# A minibinder for the InsH N-terminal domain, edit by edit

Let's begin with the starting design, an 87-residue helical minibinder that lies against a largely hydrophobic face of its target, the transposase InsH N-terminal domain-containing protein from a SAR324 cluster bacterium.

Here is the target: MKGKSPDSSQTSFLLMNGLCEQLNPRHSIYQLSKIIDWESLENDFTRLYSRRGRPAKPVRLMISLLLLKQLHDLSDDQVVEGWIENPYWQLLSGEHELQWSAPVASSDLTHFRKSVLVKRVPRVS

And here is the starting binder: DFFERIINTFSEDELKEIIKAISKSDNPEEVEEKIMEFLKNFSPNELIFFFIYVSMTNDDTKFKRVFVPKFLKIMKQYKEEKEKKEQ

Predicted complex (target, then binder):
Amino acid sequence: MKGKSPDSSQTSFLLMNGLCEQLNPRHSIYQLSKIIDWESLENDFTRLYSRRGRPAKPVRLMISLLLLKQLHDLSDDQVVEGWIENPYWQLLSGEHELQWSAPVASSDLTHFRKSVLVKRVPRVS
Amino acid sequence: DFFERIINTFSEDELKEIIKAISKSDNPEEVEEKIMEFLKNFSPNELIFFFIYVSMTNDDTKFKRVFVPKFLKIMKQYKEEKEKKEQ
Repeated sequence: MKGKSPDSSQTSFLLMNGLCEQLNPRHSIYQLSKIIDWESLENDFTRLYSRRGRPAKPVRLMISLLLLKQLHDLSDDQVVEGWIENPYWQLLSGEHELQWSAPVASSDLTHFRKSVLVKRVPRVS
Repeated sequence: DFFERIINTFSEDELKEIIKAISKSDNPEEVEEKIMEFLKNFSPNELIFFFIYVSMTNDDTKFKRVFVPKFLKIMKQYKEEKEKKEQ
């Protein structure tokens, strides 16, 4: 038997230290993180990238930053900076523990947006 | 199919006109009904793409103030409907 504690209450304490356990489940961004079917959404976005190779950053992170940008009417730079300071935004992005540094450069977010939208924006004809 | 549906459903100009019409309504219930009717057959993933797409094509701050709370409400309604179907 590995040397982990057999006491389930100690295991529960460790789980309660994650973002999911420390944050208010009534918060709108917390609820949004639970509403979205991330597996399905990532599969749809991955189909967009399959012909260009694998994305350098997690799709969930990039989608989350775009959602937060729109929800708060922010620039690409502002949403990346705000992400470092907001544990709810980190939770939305799929983080289990607080992160101390920017998850991407704002230019990575701009590139991702252009890659997704180039194939989806209709041309008038 | 998903992206073709979004692309075929609205052009950039058409989307701007729909957003403008919705944001000019004085009746919040009418605005919500128009949004729900427009998005009636969209999946949650399509709603997320629509929301992101609107942010890319619309500079109207008044629309964003009206639409953002309704987006969250619509997403919560989808969660409740999904839970009913799984029950």

The binder's fourth helix sits at the centre. Its Ile48, Phe51 and Ile52 gather around the target's Leu67, while its Ser55 hydrogen-bonds to the target's Gln70. The fifth helix runs past the target's Leu32 and Ile35, and the first reaches toward the target's Leu48 and Arg120.

Every structure and binding outcome here is computed, and none is measured. Each variant is compared with the best design so far, which I call the template. Edited positions always belong to the binder.

## I7N and K64E

I7N and K64E together leave the binder's predicted hold on the target looser than the template's. In the template, Ile7 rests against the target's Arg120, and Lys64 forms a salt bridge with the target's Asp73. The variant cannot be placed with confidence, so we have no new contacts to inspect. A glutamate facing an aspartate could turn attraction into repulsion, but the polar Asn7 may contribute too. We keep the starting design.

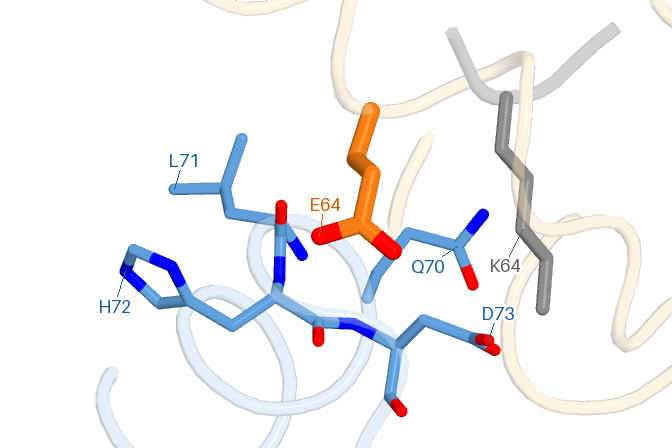
K64E near the target's Gln70, Leu71, His72 and Asp73, with the old side chain in gray, the new one in orange and target residues in blue. Each close-up shows one of several predicted models, with close polar atoms joined by dashes; the text counts only contacts that most of the models share.

## I52L

Judged against the template, the I52L variant has a firmer predicted hold. Leu52, in the fourth helix, meets the target's Leu66 and Leu67 just as isoleucine did. Elsewhere, the binder's Met56 gains the target's Gln70 and its Phe71 gains the target's Leu67, while the binder's Phe3 and Lys76 lose hydrophobic contacts. Leucine branches farther from the backbone and suits a helix well, so it may let its neighbours settle more closely. This becomes the template.

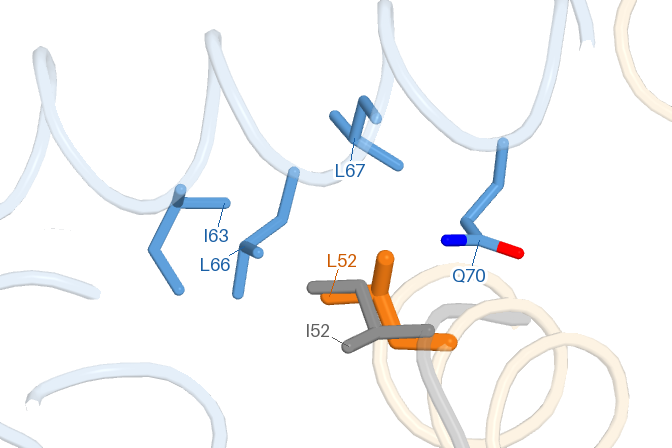
I52L beside the target's Ile63, Leu66, Leu67 and Gln70.

## F49I and F51M

With F49I and F51M in place, the binder is predicted to underperform the template. Ile49 finds the target's Phe45, where Phe49 has no lasting contact in this template. Met51, however, keeps only the target's Leu67 and Gln70, giving up Leu71. The binder's Phe71 also loses the target's Leu32 and Leu67. A flexible methionine may fill this patch less well than a ring, though the edits are not separated. Neither is kept.

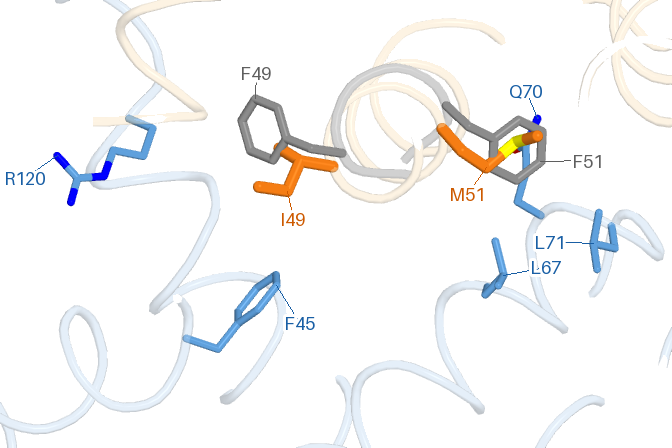
F51M and F49I with the target's Phe45, Leu67, Gln70, Leu71 and Arg120.

## I7V

If I7V is engineered into this binder, the target is expected to find it an essentially unchanged partner. In the current template, this first-helix position makes no consistent contact with the target, and valine makes none either. Trimming one carbon here seems to cost little, and the template stays.

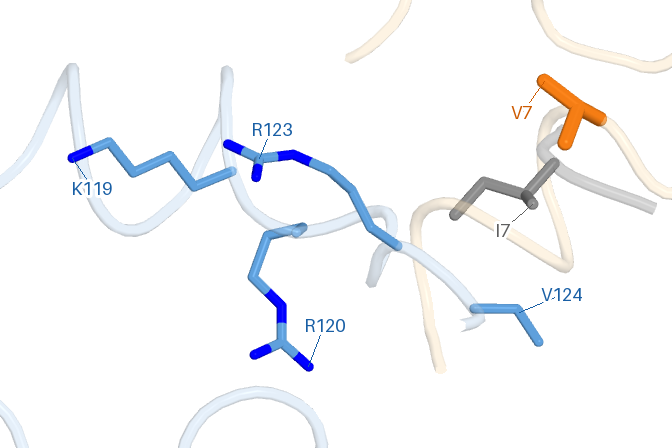
I7V with the target's Lys119, Arg120, Arg123 and Val124.

## F3I and I48V

A note on F3I and I48V: predicted binding goes up. Position 3 has no regular partner on the target before or after. In the fourth helix, Ile48 contacts the target's Ile36, and the smaller Val48 contacts both Ile36 and Leu67. A shorter hydrophobic side chain may let the helix seat better, although F3I could help indirectly. Both edits go into the template.

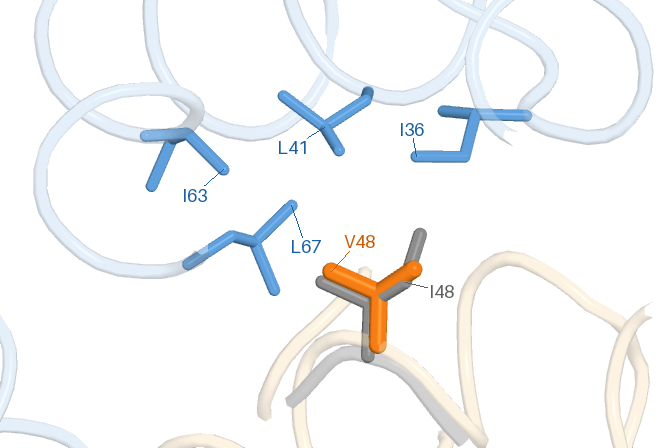
I48V among the target's Ile36, Leu41, Ile63 and Leu67.

## E4L and F51Y

The way I see it, E4L with F51Y is a gain for predicted binding. Position 4, in the first helix, stays clear of the target. Tyr51 preserves phenylalanine's packing against the target's Leu67, Gln70 and Leu71, and adds hydrogen bonding to the backbone of Gln70 and Leu71. The pose shifts, and the binder's Ser55 gains a backbone hydrogen bond with Gln70.

The chemistry makes sense, since the ring covers a hydrophobic patch while the hydroxyl finds polar backbone atoms at its edge. That is a plausible explanation, but E4L comes along too, and we carry both forward.

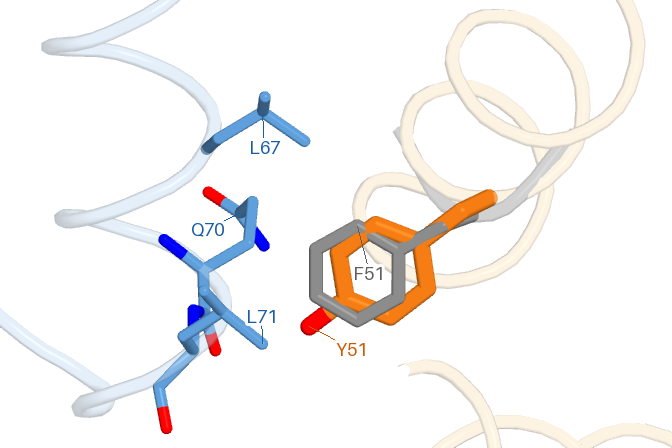
F51Y against the target's Leu67, Gln70 and Leu71.

## T57N

T57N leaves the modelled hold about as it was. Position 57 lies in the loop after the fourth helix, where neither threonine nor asparagine steadily engages the target. One small polar residue apparently serves as well as the other, so the template keeps Thr57.

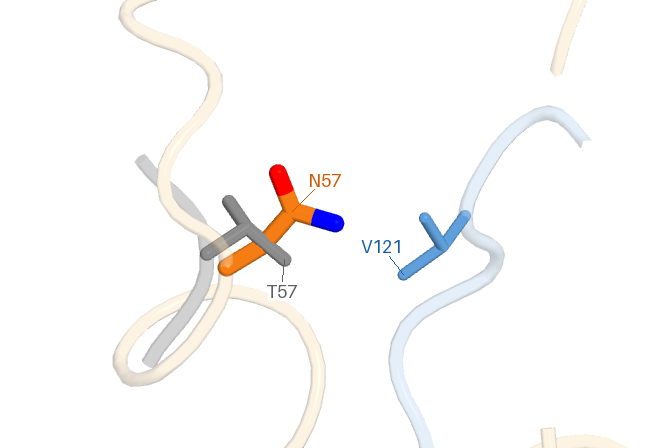
T57N near the target's Val121.

## L4G and E12S

Against the template, the variant with L4G and E12S has a looser predicted hold. Neither Leu4 nor Gly4 has a stable target contact. Glu12, in the second helix, only grazes the target's Lys119, and serine loses even that. The pose moves, bringing the binder's Phe2 onto the target's Asp44. These contacts explain little; glycine may destabilize the first helix, but that is conjecture. We drop both edits.

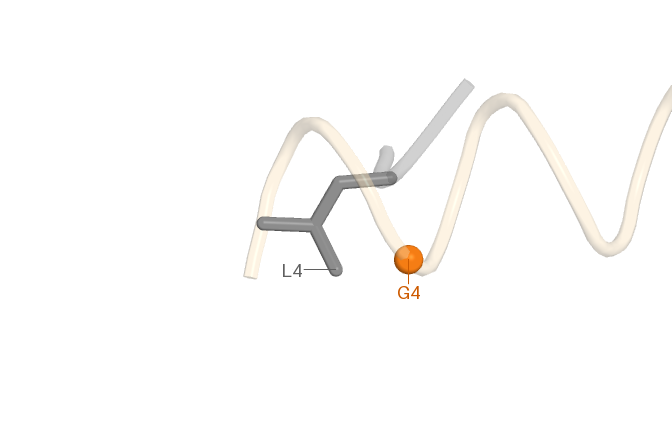
L4G, with the old binder laid onto the new pose and no target residue close enough to draw.

## E33R, M56T and Y78N

With E33R, M56T and Y78N in place, the binder is predicted to outperform the template. Position 33, in the third helix, remains off the interface, and Asn78 gives up tyrosine's faint contact with the target's Ile35. At the end of the fourth helix, Met56 contacts the target's Gln70 and Arg113, whereas Thr56 contacts Gln70 and Leu117. A compact side chain with a methyl and a hydroxyl may suit this partly polar spot. No edit can be credited alone, and all three enter the template.

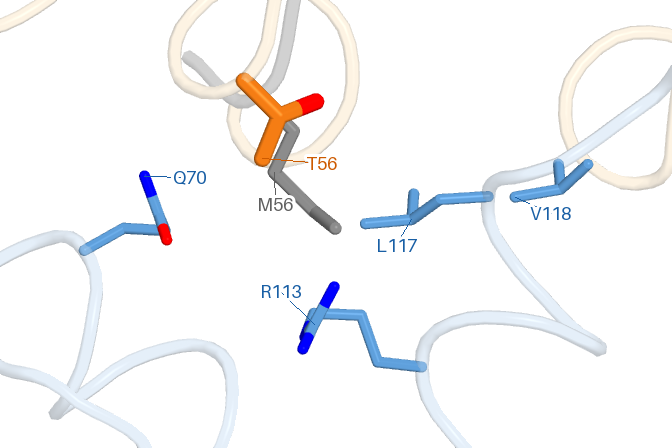
M56T with the target's Gln70, Arg113, Leu117 and Val118.

## F2S, E12D and T57N

Engineer in F2S, E12D and T57N, and the target should, by prediction, find much the same partner. Yet the pose shifts. Phe2 packs against the target's Phe45, Leu48 and Val116; Ser2 instead hydrogen-bonds to the target's Asp44. Asp12 replaces a glancing contact with the target's Lys119 by a salt bridge to Arg120, and Asn57 stays unengaged.

The binder's Ile3 gains the target's Asp44 and Phe45, while its Ile6 and Phe49 lose packing and its Ser55 loses the backbone hydrogen bond. The gains and losses appear to cancel, and the template stands.

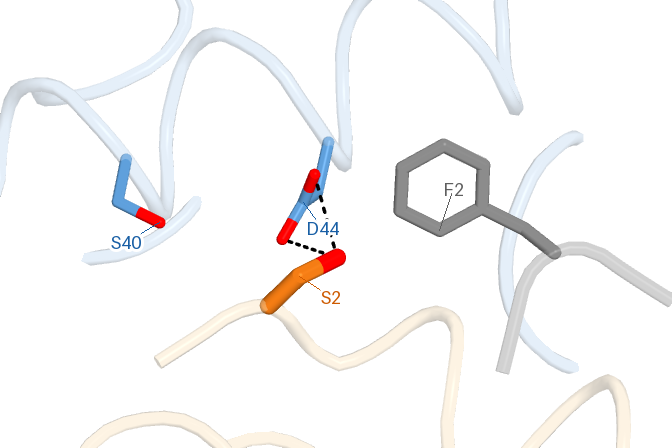
F2S near the target's Ser40 and Asp44, with the old binder laid onto the new pose.

## N8G, E14K and T57N

As for N8G, E14K and T57N, computed binding goes down. Loop position 8 and second-helix position 14 have no settled target contact before or after, and Asn57 just brushes the target's Lys119. The binder's Asn45 gains the target's Asp37, but the backbone hydrogen bond between its Ser55 and the target's Gln70 disappears. Since T57N alone was neutral earlier, I suspect the other edits, though the contacts give no clear cause. None is retained.

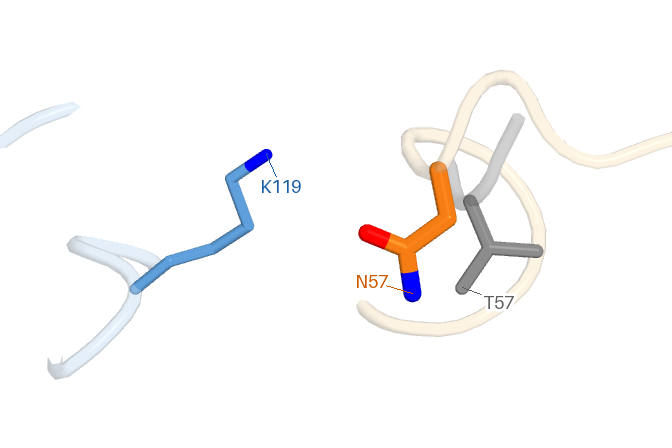
T57N beside the target's Lys119.

## R5T, V48T and F71L

I read R5T, V48T and F71L as a large loss for predicted binding. In the template, Arg5 lies against the target's Leu48, Val48 against its Ile36 and Leu67, and Phe71 against its Leu67. The variant yields no reliable pose. Threonine has roughly valine's shape but puts a hydroxyl into hydrophobic surroundings, and leucine offers less surface than phenylalanine. Either could hurt, as could shortening Arg5. We stay with the template.

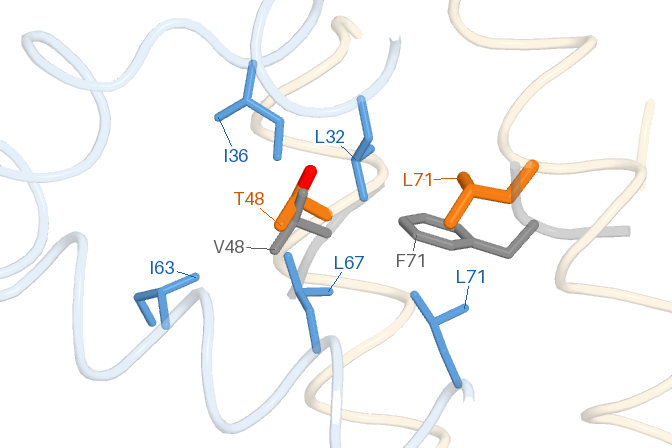
V48T and F71L among the target's Leu32, Ile36, Ile63, Leu67 and Leu71.

## K79V

K79V leaves the predicted hold looser than the template's. Both lysine and valine contact the target's Ile35 from the fifth helix. The losses lie elsewhere: the binder's Ser55 gives up its backbone hydrogen bond with the target's Gln70, and its Phe71 leaves the target's Leu67. Lysine may suit this edge because its carbon chain can cover Ile35 while its charge stays in water. Lys79 remains.

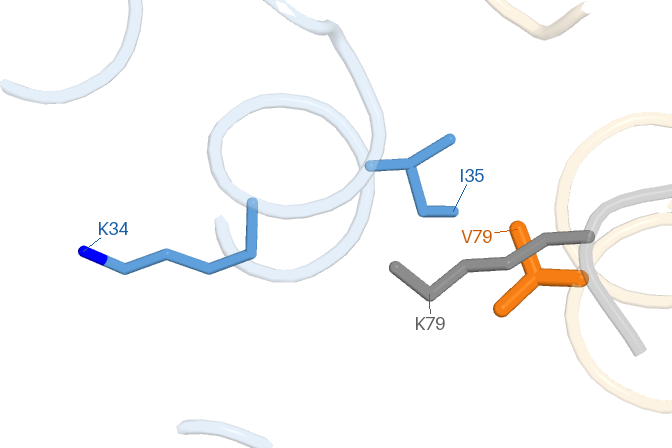
K79V beside the target's Lys34 and Ile35.

## R5V and K79L

Set beside the template, the variant with R5V and K79L has a weaker modelled grip. Val5 still meets the target's Leu48, and Leu79 still meets its Ile35, so the contacts do not explain the decline. Leucine is more comfortable in a helix than valine, yet neither variant with a hydrophobic residue at 79 improves on lysine, although R5V clouds this comparison. Both edits are set aside.

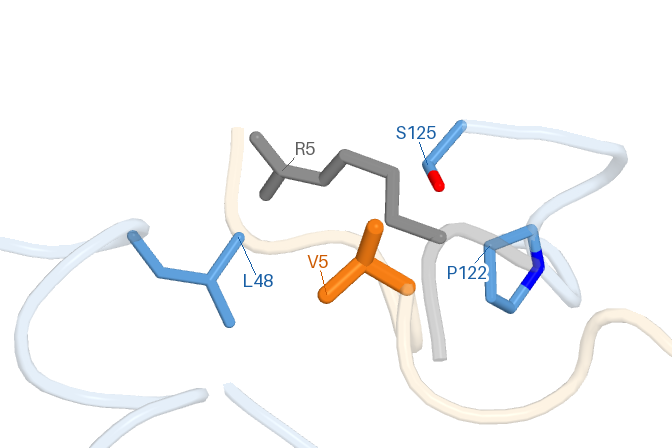
R5V with the target's Leu48, Pro122 and Ser125.

## P44F, N45H and M75Y

With P44F, N45H and M75Y in place, the binder is predicted to fall far below the template. Pro44 and Asn45, early in the fourth helix, contact the target's Ile35 and Leu41 respectively, and Met75 covers its Leu32 and Ile35. The variant's placement is too uncertain to show new contacts. Each edit brings a larger aromatic side chain, so crowding is a reasonable guess. The template is unchanged.

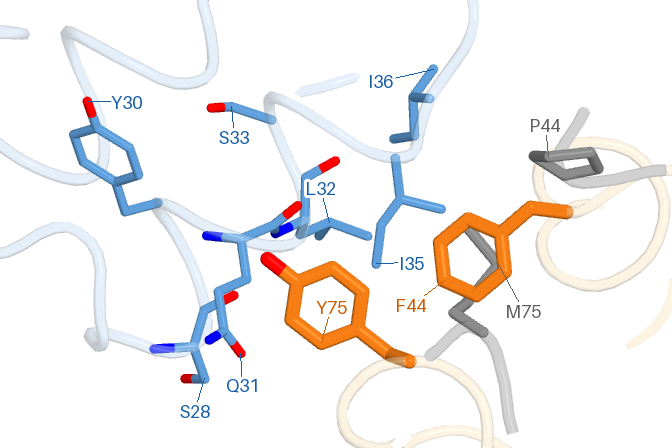
M75Y and P44F near the target's Gln31, Leu32, Ile35 and Ile36, with the variant laid onto the earlier design's pose.

## R5S and L72A

If R5S and L72A are introduced, the target is expected to find a much looser partner. Ser5 hardly reaches the target's Leu48, on which arginine rested. In the fifth helix, Leu72 spans the target's Leu32 and Leu71, while alanine holds neither. The binder's Ser55 backbone hydrogen bond and its Phe71 contact with the target's Leu67 also vanish. Stripping this much side chain probably leaves hydrophobic surface uncovered. We keep neither edit.

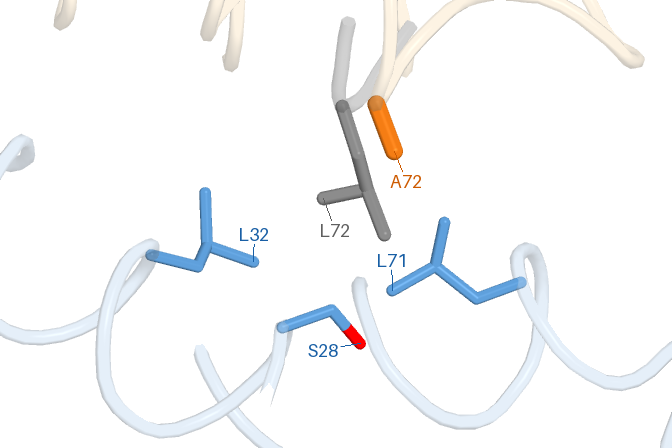
L72A with the target's Ser28, Leu32 and Leu71.

## R5P and Y51W

A note on R5P and Y51W: predicted binding drops sharply. Trp51 still packs against the target's Leu67, Gln70 and Leu71, but tyrosine's hydrogen bonding to the backbone is gone. Pro5 leaves the target's Leu48 and merely skims its Asp44. The binder's Phe2 and Ile6 lose Leu48 as well, and its Phe71 loses the target's Leu67. Proline may distort the first helix, and tryptophan lacks tyrosine's hydroxyl; both could matter. The template stays.

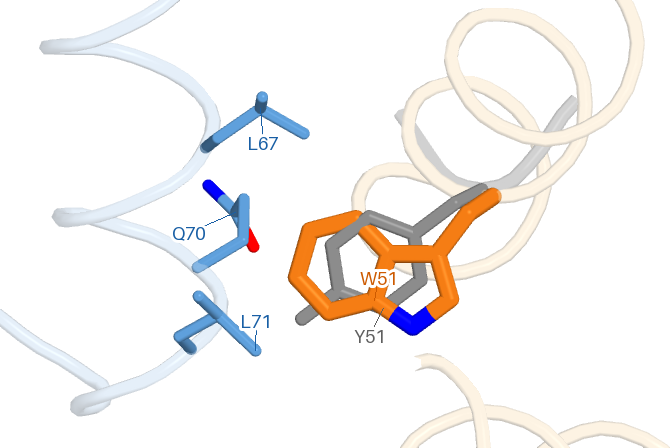
Y51W against the target's Leu67, Gln70 and Leu71.

## What this target wants from a binder

The best design overall carries F3I, E4L, E33R, I48V, F51Y, I52L, M56T and Y78N. It is predicted to bind far better than the start, with a confidently modelled interface.

Here is its sequence: DFILRIINTFSEDELKEIIKAISKSDNPEEVERKIMEFLKNFSPNELVFFYLYVSTTNDDTKFKRVFVPKFLKIMKQNKEEKEKKEQ

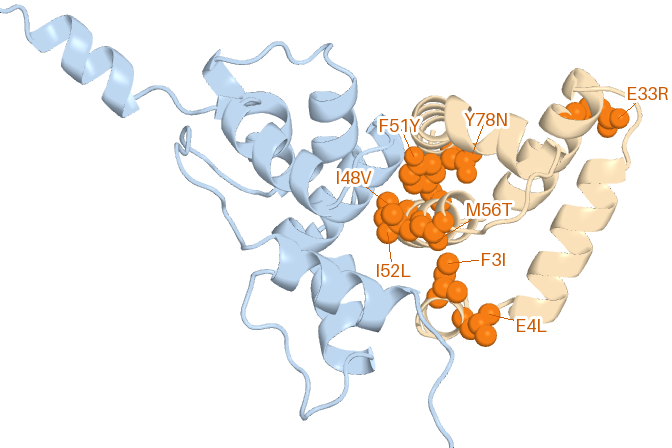
The final complex, with the target in pale blue, the binder in pale orange and the side chains that differ from the start as orange spheres.

The predictions favor a well-fitted hydrophobic centre around the target's Leu67, supplied by the binder's compact Val48, its Leu52 and its aromatic Tyr51 and Phe71. Beside that centre, they favor polar groups that reach the target's Gln70 and Leu71: the hydroxyl of Tyr51 and the small Ser55, with Thr56 packing alongside.

On one flank, the binder's Leu72 and Met75 cover the target's Leu32, and its Pro44, Met75 and Lys79 cover the target's Ile35. On the other, its Phe2, Arg5 and Ile6 gather on the target's Leu48, though a polar alternative at position 2 does about as well in a rearranged pose. Long charged side chains seem at home at edge positions 5 and 79.

The clearest single warning is against valine at 79. The others come from combined edits and are more tentative. The predictions favor avoiding a polar residue at 48, smaller side chains at 71 and 72, methionine or tryptophan at 51, added bulk at 44, 45 and 75, an acid facing the target's Asp73, and glycine or proline within the first helix.